# Antibody Fv variants against a Chloroflexota mRNA interferase

The target was an mRNA interferase from Chloroflexota, a member of a class of enzymes that cleave messenger RNA. The sequence used may be a single domain of the protein.

Target sequence: MARAPLRGEVWTVDLSPTRGDEQDLIRPAVVISSDSFNRSAAGLVMVLPVTRTRREIPFHVEVRPPEGGLRSTSYVLCDQIRTVAKERLGARRGEIAAMTMNRVAERLRVLLEL

Starting antibody Fv: VH: EVQLQQSGPVLVKPGASVKISCKASGYTFTDYSMHWVRQSNGKSLEWIGRIIPKSGSTSYKHNFKDKASLTVDKSSSTAYMELHSLTSEDSAVYYCARRYLDYWGQGTTLTVSS VL: QAVVTQESALTTSPGETVTLTCRSSTGAVDDDLSANWVQEKPDHLFTGLIAGNDIRLPGVPARFSGSLIGDKAALTITGAQTEDEAIYFCALFSPDTIVFGGGTKLTVL

Here is the predicted structure of the unmutated complex.
């Protein structure tokens, strides 16, 4: 891994372990932490998981291929923020469009009362 | 260090049942799913199923649903696979493997011979 | 049923870069049909290398990398070593099953 991930990029991420009975949670995820945080000595990034499962939840933002390097219609799970060590990141898949990031940001503002 | 220690080789007649053990050490047993895989003629690998030790929840490949039964003993950090109604086609080396298939047991050779 | 296809054999030399591929008969290898790579050395010594197409598992040498090339998963060994002579299996994970490829025998001469 030659460089820090940037906000808005989609990366493969190992999200395990998680709460509950799910044991194999390697997923694409959208980086939402700032570029300066991502470069910092903390060694951490904040991400939102991406799933193909549609659940009709207002805080899930739809992304259609080829946006973000995704190969199928997918949903950014804004209600499932995770902080992970950078070592848990695999390959960069692409980046989501600025308009899509704005929709993500709106969901996060509501969820976090910012 | 992660280790998966399997029970020794087994020779049985057609129609028998056998129970293979896989004792885990070097990690928290209940945090990781356990998979079972067999290798026939030293070549083909087939996934049999997996168990989530925390809940006992199992999933099986469809052709093994009536062939295999997976259990765990959390107090001894041991996973078990029972194989039923054995035929010569079940002769193979059987492995346990931790989630992501990262660590494997040494294998248990099963020979079903009339 | 899904068939997972790998090269049956490949030969390389120490220091060379070699790429092994993994293809599914039922669809593209992607984020929901993802590849794990497993190495089998002599005497049934199995070790996981890559999970989720491209995540190097702990303790795996940096010369091993996973990627997607078109509709296939790929395992690349950059600077092959003689101890990399082994059989390499691709395992495709879907929500409720895992399907293994036939394995690629890598010879390092």
């Amino acid at each position: 891994m030659a460089r820090a991930p940037l906000r808005g990029e989609v990366w493969t991420v190992d999200l395990s372990p998680t709460r509950g009975d799910e044991q194999d949670l390697i997923r694409p995820a959208v980086v939402i932490s700032s570029d300066s945080f991502n470069r910092s000595a903390a060694g951490l990034v904040m991400v939102l998981p991406v799933t193909r499962t549609r659940r009709e939840i207002p805080f899930h933002v739809e992304v259609r291929p080829p946006e973000g390097g995704l190969r199928s219609t997918s949903y950014v799970l804004c209600d499932q923020i995770r902080t992970v060590a950078k070592e848990r990141l695999g390959a960069r898949r692409g980046e989501i469009a600025a308009m899509t990031m704005n929709r993500v940001a709106e969901r996060l503002r509501v969820l976090l009362e910012l | 260090e992660v280790q998966l220690q399997q029970s020794g080789p087994v020779l049985v007649k057609p129609g028998a049942s056998v129970k293979i053990s896989c004792k885990a050490s070097g990690y928290t047993f209940t945090d990781y799913s356990m998979h079972w895989v067999r290798q026939s003629n030293g070549k083909s690998l087939e996934w049999i199923g997996r168990i989530i030790p925390k809940s006992g929840s199992t999933s099986y490949k469809h052709n093994f649903k009536d062939k295999a039964s997976l259990t765990v003993d959390k107090s001894s950090s041991t996973a078990y696979m029972e194989l039923h109604s054995l035929t010569s086609e079940d002769s193979a080396v059987y492995y346990c493997a931790r989630r992501y298939l990262d660590y494997w047991g040494q294998g248990t050779t099963l020979t079903v011979s009339s | 049923q899904a068939v997972v296809t790998q090269e049956s054999a490949l030969t390389t030399s120490p220091g060379e870069t070699v790429t092994l591929t993994c293809r599914s008969s039922t669809g593209a290898v992607d984020d929901d049909l993802s590849a794990n790579w497993v190495q089998e050395k002599p005497d049934h010594l199995f070790t996981g290398l890559i999970a989720g197409n491209d995540i190097r598992l702990p303790g795996v040498p940096a010369r091993f990398s996973g990627s997607l090339i078109g509709d296939k998963a790929a395992l690349t060994i950059t600077g092959a070593q003689t101890e990399d002579e082994a059989i390499y299996f691709c395992a495709l994970f879907s929500p409720d099953t895992i399907v293994f490829g036939g394995g690629t025998k890598l010879t390092v001469l």

Residues are numbered sequentially along each chain, not by an antibody scheme. Binder residues are labelled heavy or light, and all others belong to the target.

The site spanned strand residues T12, D14, I26 to P28 and R93, loop residues S16, P17, E22 to D24, R52, R71 and L89 to A91, and helical residues E87 and R88. The heavy chain began near the acidic stretch from D14 to D24, while the light chain reached from the strands out to R52 and R71.

All structures and changes in binding came from a computational model that scored predicted interfaces, and none was measured. Each variant was compared with the parent sequence, meaning the best design up to that point.

## Heavy Y100H

Heavy Y100, in CDR-H3, hydrogen-bonded to D14 and S16 and lay against D14, D24 and I26. Changing it to histidine was predicted to be helpful, and this variant became the parent sequence.

The histidine kept the packing and the bond to D14, though not the bond to S16. Heavy H35 gained a hydrogen bond to D24, and heavy R99 settled against S16. The smaller ring may have filled the space adequately while letting its neighbours approach.

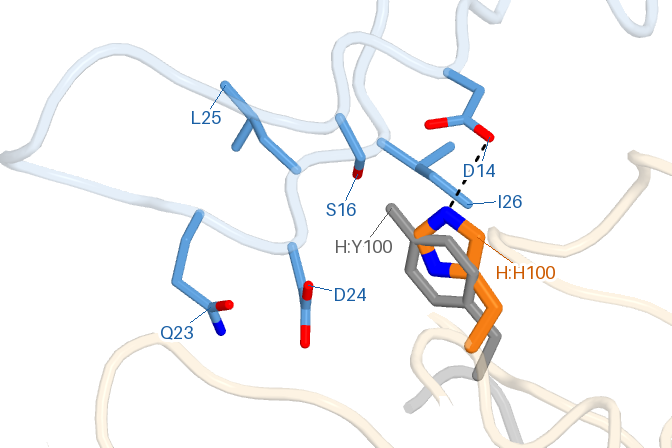
Heavy Y100H with target D14, S16 and Q23 to I26, showing the old side chain in gray, the new one in orange and the target's residues in blue. Each close-up shows one of several predicted models, with close polar atoms joined by dashes; only those that persist from model to model count as bonds in the text.

## Light S34Q

Light S34, in CDR-L1, had no steady contact with the target. Glutamine there was expected to hurt binding and was not kept.

It did reach I26, touching the residue and hydrogen-bonding to its backbone, but the binder shifted. Heavy R99 gained a salt bridge to D14 and light D31 a backbone hydrogen bond to R27. Meanwhile heavy I52 left Q23, and light D54 lost its packing on T12 and its bond to the A91 backbone. In this parent sequence, the rearrangement apparently cost more than it returned.

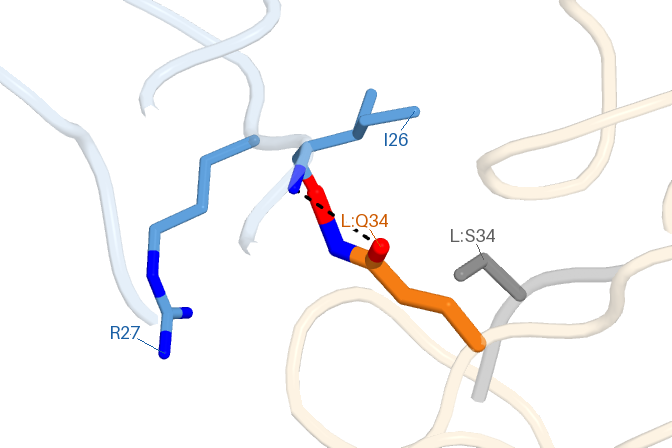
Light S34Q beside target I26 and R27.

## Heavy R50T

Heavy R50, in CDR-H2, likewise lacked a lasting target contact. The threonine variant was inferior by the score and was dropped.

Threonine only grazed Q23. Light F93 came against D24, but light D54 lost its bond to the A91 backbone and light I55 moved off V13. The arginine may have helped indirectly, perhaps through its positive charge near the acidic loop.

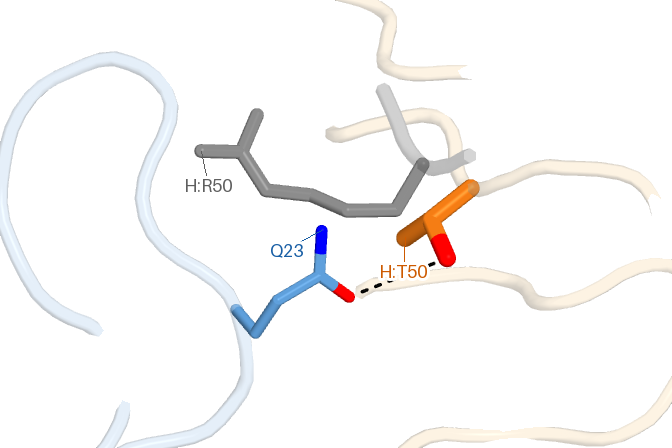
Heavy R50T near target Q23.

## Heavy H100S

Heavy H100 hydrogen-bonded to D14 and packed against D14, D24 and I26. Serine in its place was predicted to be strongly deleterious, so the histidine stayed.

The model could not place this variant on the target with confidence, leaving no contacts to interpret. Serine was plausibly too small to fill this central position.

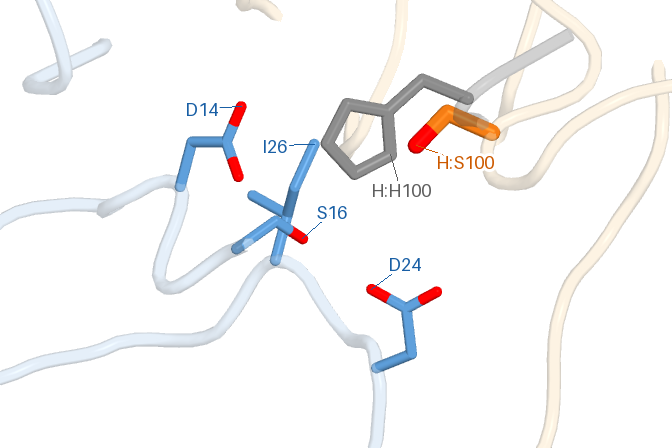
Heavy H100S with target D14, S16, D24 and I26.

## Heavy R99E

Heavy R99, in CDR-H3, rested on S16 and D24, close to the like charge of R88. With the charge reversed, the variant was expected to be a weaker binder, and it was set aside.

Glutamate hydrogen-bonded to S16 and still touched D24, but that put two carboxylates together. Heavy W47 met Q23 and light F93 met D24, while heavy I52 lost Q23 and light I55 lost V13. Repulsion from D24 probably mattered more than relief from R88.

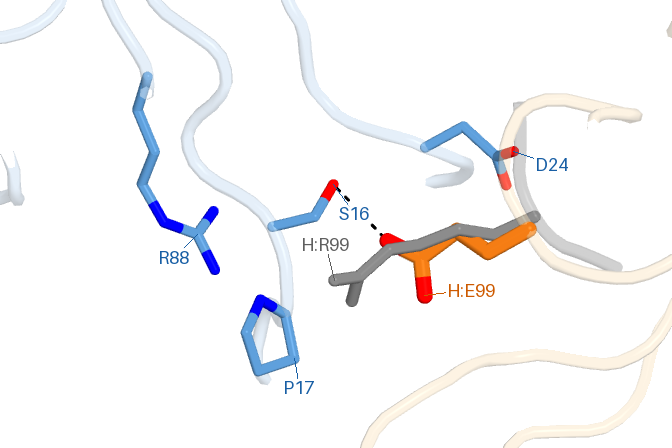
Heavy R99E among target S16, P17, D24 and R88.

## Light A51Y

Light A51, a framework residue bordering CDR-L2, just brushed I26. The change to tyrosine was predicted to be harmful and was not carried forward.

The ring packed on D14 and I26 and hydrogen-bonded to D14, but the pose moved. Heavy S33 and heavy H35 lost their hydrogen bonds to D24, and heavy I52 slid from Q23 to E22. The added bulk seemed to make its own contacts at the heavy chain's expense.

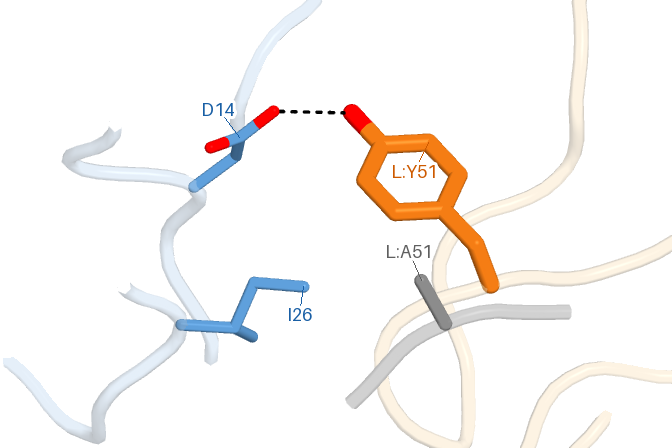
Light A51Y with target D14 and I26.

## Heavy S33L and light I55L

Heavy S33, in CDR-H1, hydrogen-bonded to D24, and light I55, in CDR-L2, lay across T12, V13, D14 and I26. Changing both to leucine gave a variant that was superior by the score, and it became the parent sequence.

Heavy L33 packed against Q23, and light L55 against D14 alone. A gain with a hydrogen bond removed and narrower packing was not readily explained by the contacts. Shape may have mattered, but this variant could not assign the credit to either change.

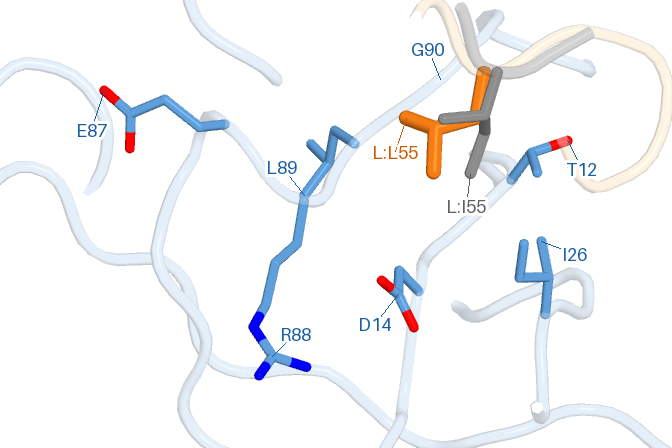
Light I55L with target T12, D14, I26 and E87 to G90.

## Light G52F

Light G52, in CDR-L2, made only glancing contact with T12 and I26. Phenylalanine was expected to hurt badly and was rejected.

No reliable pose emerged. There was probably no room for a ring so close to the target's strands, although the loop may also have needed glycine's backbone flexibility.

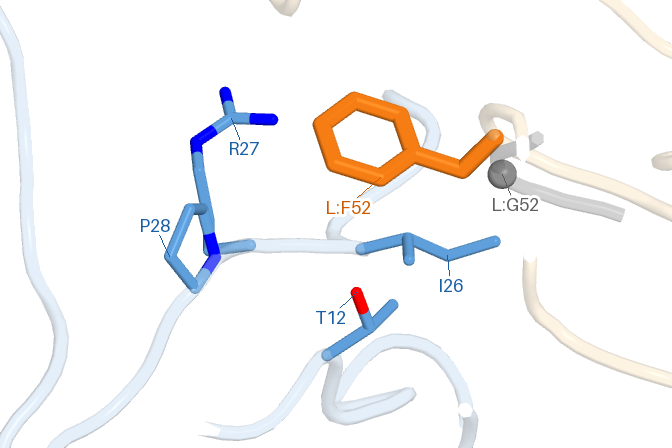
Light G52F near target T12 and I26 to P28.

## Heavy S55A

Heavy S55, in CDR-H2, scarcely reached D21. Alanine was predicted to be neutral, and the parent sequence stood.

The new residue made no steady contact, which suggested that the hydroxyl had contributed little at this edge of the site.

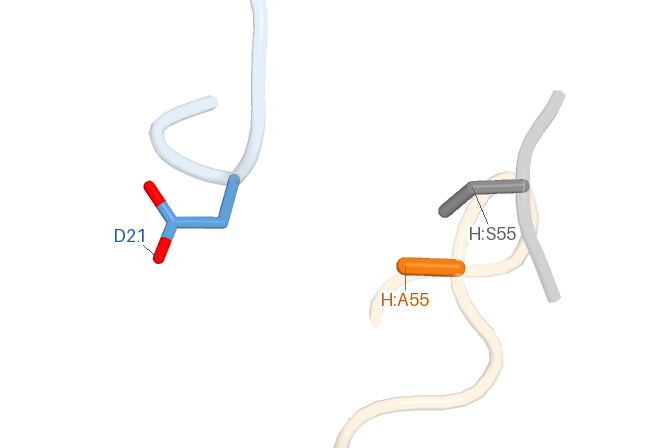
Heavy S55A near target D21.

## Heavy I52T

Heavy I52, also in CDR-H2, packed against D21. The change to threonine was predicted to be harmless but brought no gain, so it was not adopted.

Threonine kept that packing, while heavy R50 lost a hydrogen bond to the D21 backbone. A smaller, polar side chain with the same branching appeared sufficient beside this polar loop.

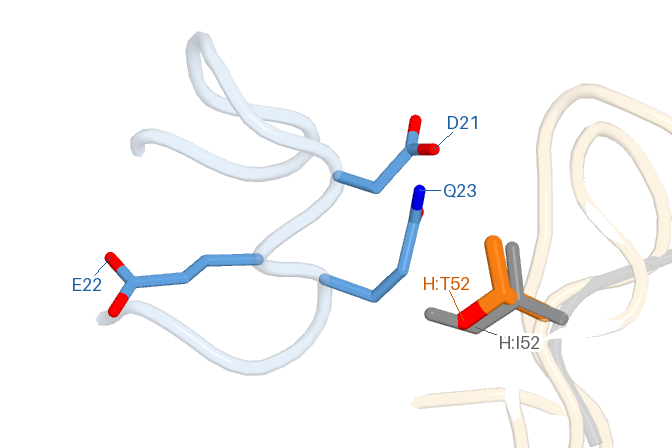
Heavy I52T with target D21, E22 and Q23.

## Light S34Q with heavy L33 and light L55 present

Light S34 still made no steady contact in the parent sequence that carried both leucines. This time glutamine was predicted to be beneficial, and it was carried forward.

It again hydrogen-bonded to the I26 backbone, and light D31 again gained a backbone bond to R27. Now, however, the pose held, and light D54 kept its contacts and added a salt bridge to R93. Heavy I52 met E22, while heavy R50 and heavy S57 gave up hydrogen bonds to D21. One or both leucines may have seated the binder so that glutamine could reach the strand without displacing CDR-L2.

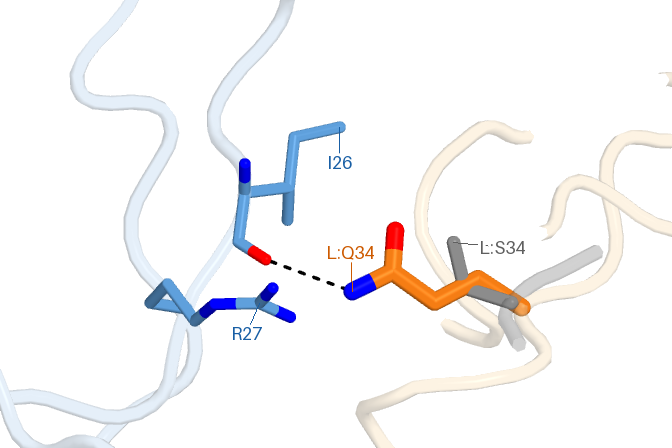
Light S34Q with target I26 and R27.

## Heavy L33G and light D54F

Heavy L33 now rested on D24. Light D54, in CDR-L2, packed on T12 and A91, hydrogen-bonded to T12 and the A91 backbone, and formed a salt bridge with R93. With glycine and phenylalanine in their respective places, the variant was expected to bind more weakly and was discarded.

Glycine had no steady contact, and phenylalanine lay against T12, A91 and R93 without the polar bonds. The binder shifted, with light L55 moving from D14 to I26 and heavy I52 leaving E22. Light Q34 touched L25, and heavy R50 regained the D21 backbone. Losing the aspartate's bonds was a plausible cause, but so was removing the leucine.

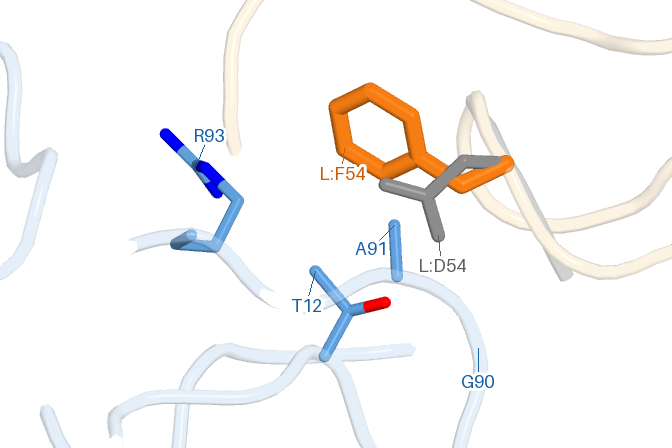
Light D54F with target T12, G90, A91 and R93.

## Heavy D31V and light D32E

Heavy D31, in CDR-H1, was only just within reach of P17. Light D32, in CDR-L1, packed on R52 and formed salt bridges with R27 and R52. Together, valine at the first and glutamate at the second were about level with the parent sequence by the score, and neither was kept.

Valine packed on P17. Glutamate retained the R27 salt bridge and the packing on R52 but lost the R52 salt bridge, and heavy I52 left E22. Both changes may have been minor, or they may have offset each other.

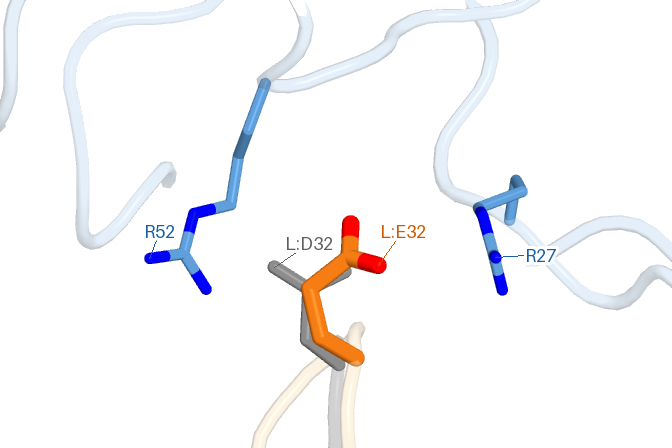
Light D32E with target R27 and R52.

## Light D30F

Light D30, in CDR-L1, formed a salt bridge with R52. Phenylalanine was predicted to be very harmful, so the aspartate remained.

The ring lay against R52 but could not pair with its charge. The bond from light D31 to R27, the salt bridge from light D54 to R93 and the packing of heavy I52 on E22 also disappeared. This spread suggested that the aspartate helped position the light chain on the basic patch.

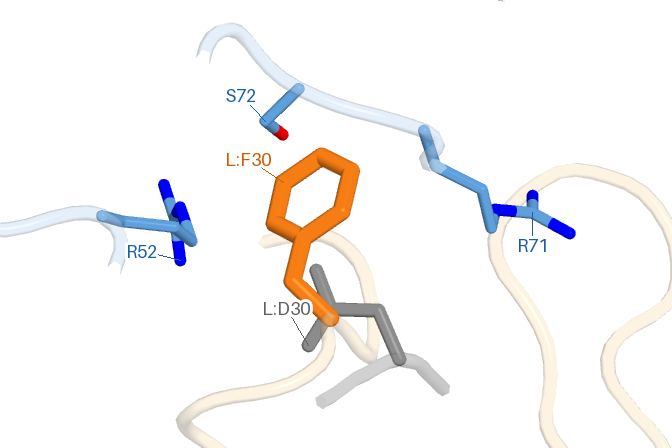
Light D30F with target R52, R71 and S72.

## Light L55I

Light L55 packed against D14. Returning it to isoleucine gave a variant expected to be a much weaker binder, and leucine was retained.

Isoleucine touched I26 and G90 instead. Heavy R99 gained a hydrogen bond to S16, but light D54 lost its R93 salt bridge, heavy H100 left D24 and heavy I52 left E22. Since the two side chains are isomers, branching next to the backbone probably fitted less well. This single change supported leucine in the presence of light Q34, though it did not settle what heavy L33 had contributed earlier.

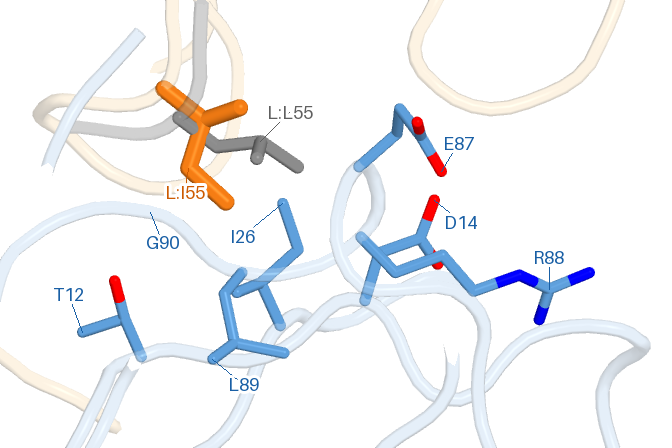
Light L55I with target T12, D14, I26 and E87 to G90.

## Heavy H100I

Heavy H100 still hydrogen-bonded to D14 and packed on D14, D24 and I26. Isoleucine was expected neither to help nor to hurt, and the parent sequence was unchanged.

Isoleucine only skimmed D14, light L55 lost D14, and heavy I52 lost E22. However, heavy R99 gained a salt bridge to D14 and a hydrogen bond to the D24 backbone, and heavy R50 bonded to the D21 backbone. The arginines may have compensated. Taken with tyrosine and serine, this suggested that moderate bulk mattered more here than a hydrogen bond.

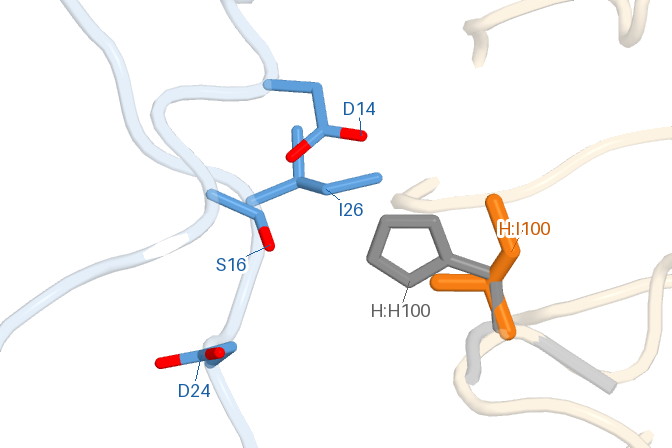
Heavy H100I with target D14, S16, D24 and I26.

## The final design

The best design carried heavy S33L and Y100H with light S34Q and I55L. It was far superior to the start by the score, although its predicted interface was only moderately confident.

Final sequence: VH: EVQLQQSGPVLVKPGASVKISCKASGYTFTDYLMHWVRQSNGKSLEWIGRIIPKSGSTSYKHNFKDKASLTVDKSSSTAYMELHSLTSEDSAVYYCARRHLDYWGQGTTLTVSS VL: QAVVTQESALTTSPGETVTLTCRSSTGAVDDDLQANWVQEKPDHLFTGLIAGNDLRLPGVPARFSGSLIGDKAALTITGAQTEDEAIYFCALFSPDTIVFGGGTKLTVL

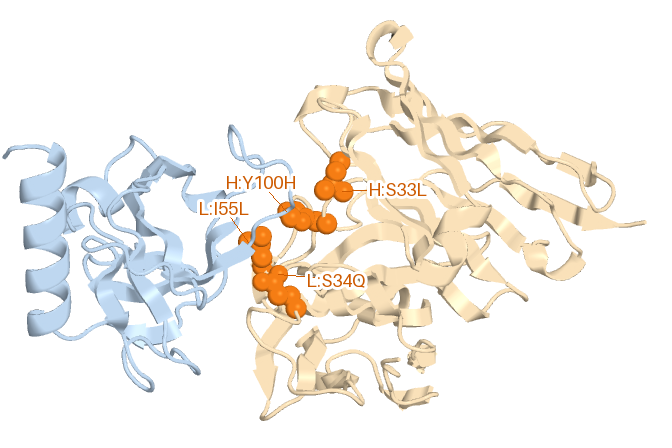
The final complex, with the target in pale blue, the binder in pale orange and the side chains that differ from the start as orange spheres.

## What the predictions favored against this target

The predictions favored acidic light-chain residues facing the target's arginines: light D30 at R52, light D32 at R27 and R52, and light D31 and D54 at R93. Light D54 also bonded to T12 and the A91 backbone. Light framework residues L68 and G70 contacted R71, but were never varied.

Around D14, D24 and I26, they favored a medium-sized residue such as histidine or isoleucine at heavy 100, arginine at heavy 99 and leucine at light 55. Glutamine at light 34 bonded to the I26 backbone, but was predicted to help only once both leucines were present. Heavy L33 packed on D24, with its own contribution unresolved. Heavy 52 and 55 tolerated modest changes, whereas heavy 50 fared better as arginine than as threonine.

The predictions argued against aromatic bulk at light 51 and 52, serine at heavy 100, a negative charge at heavy 99, isoleucine at light 55 and phenylalanine in place of light D30. More generally, new contacts were not favored when they came with a shift of the whole binder.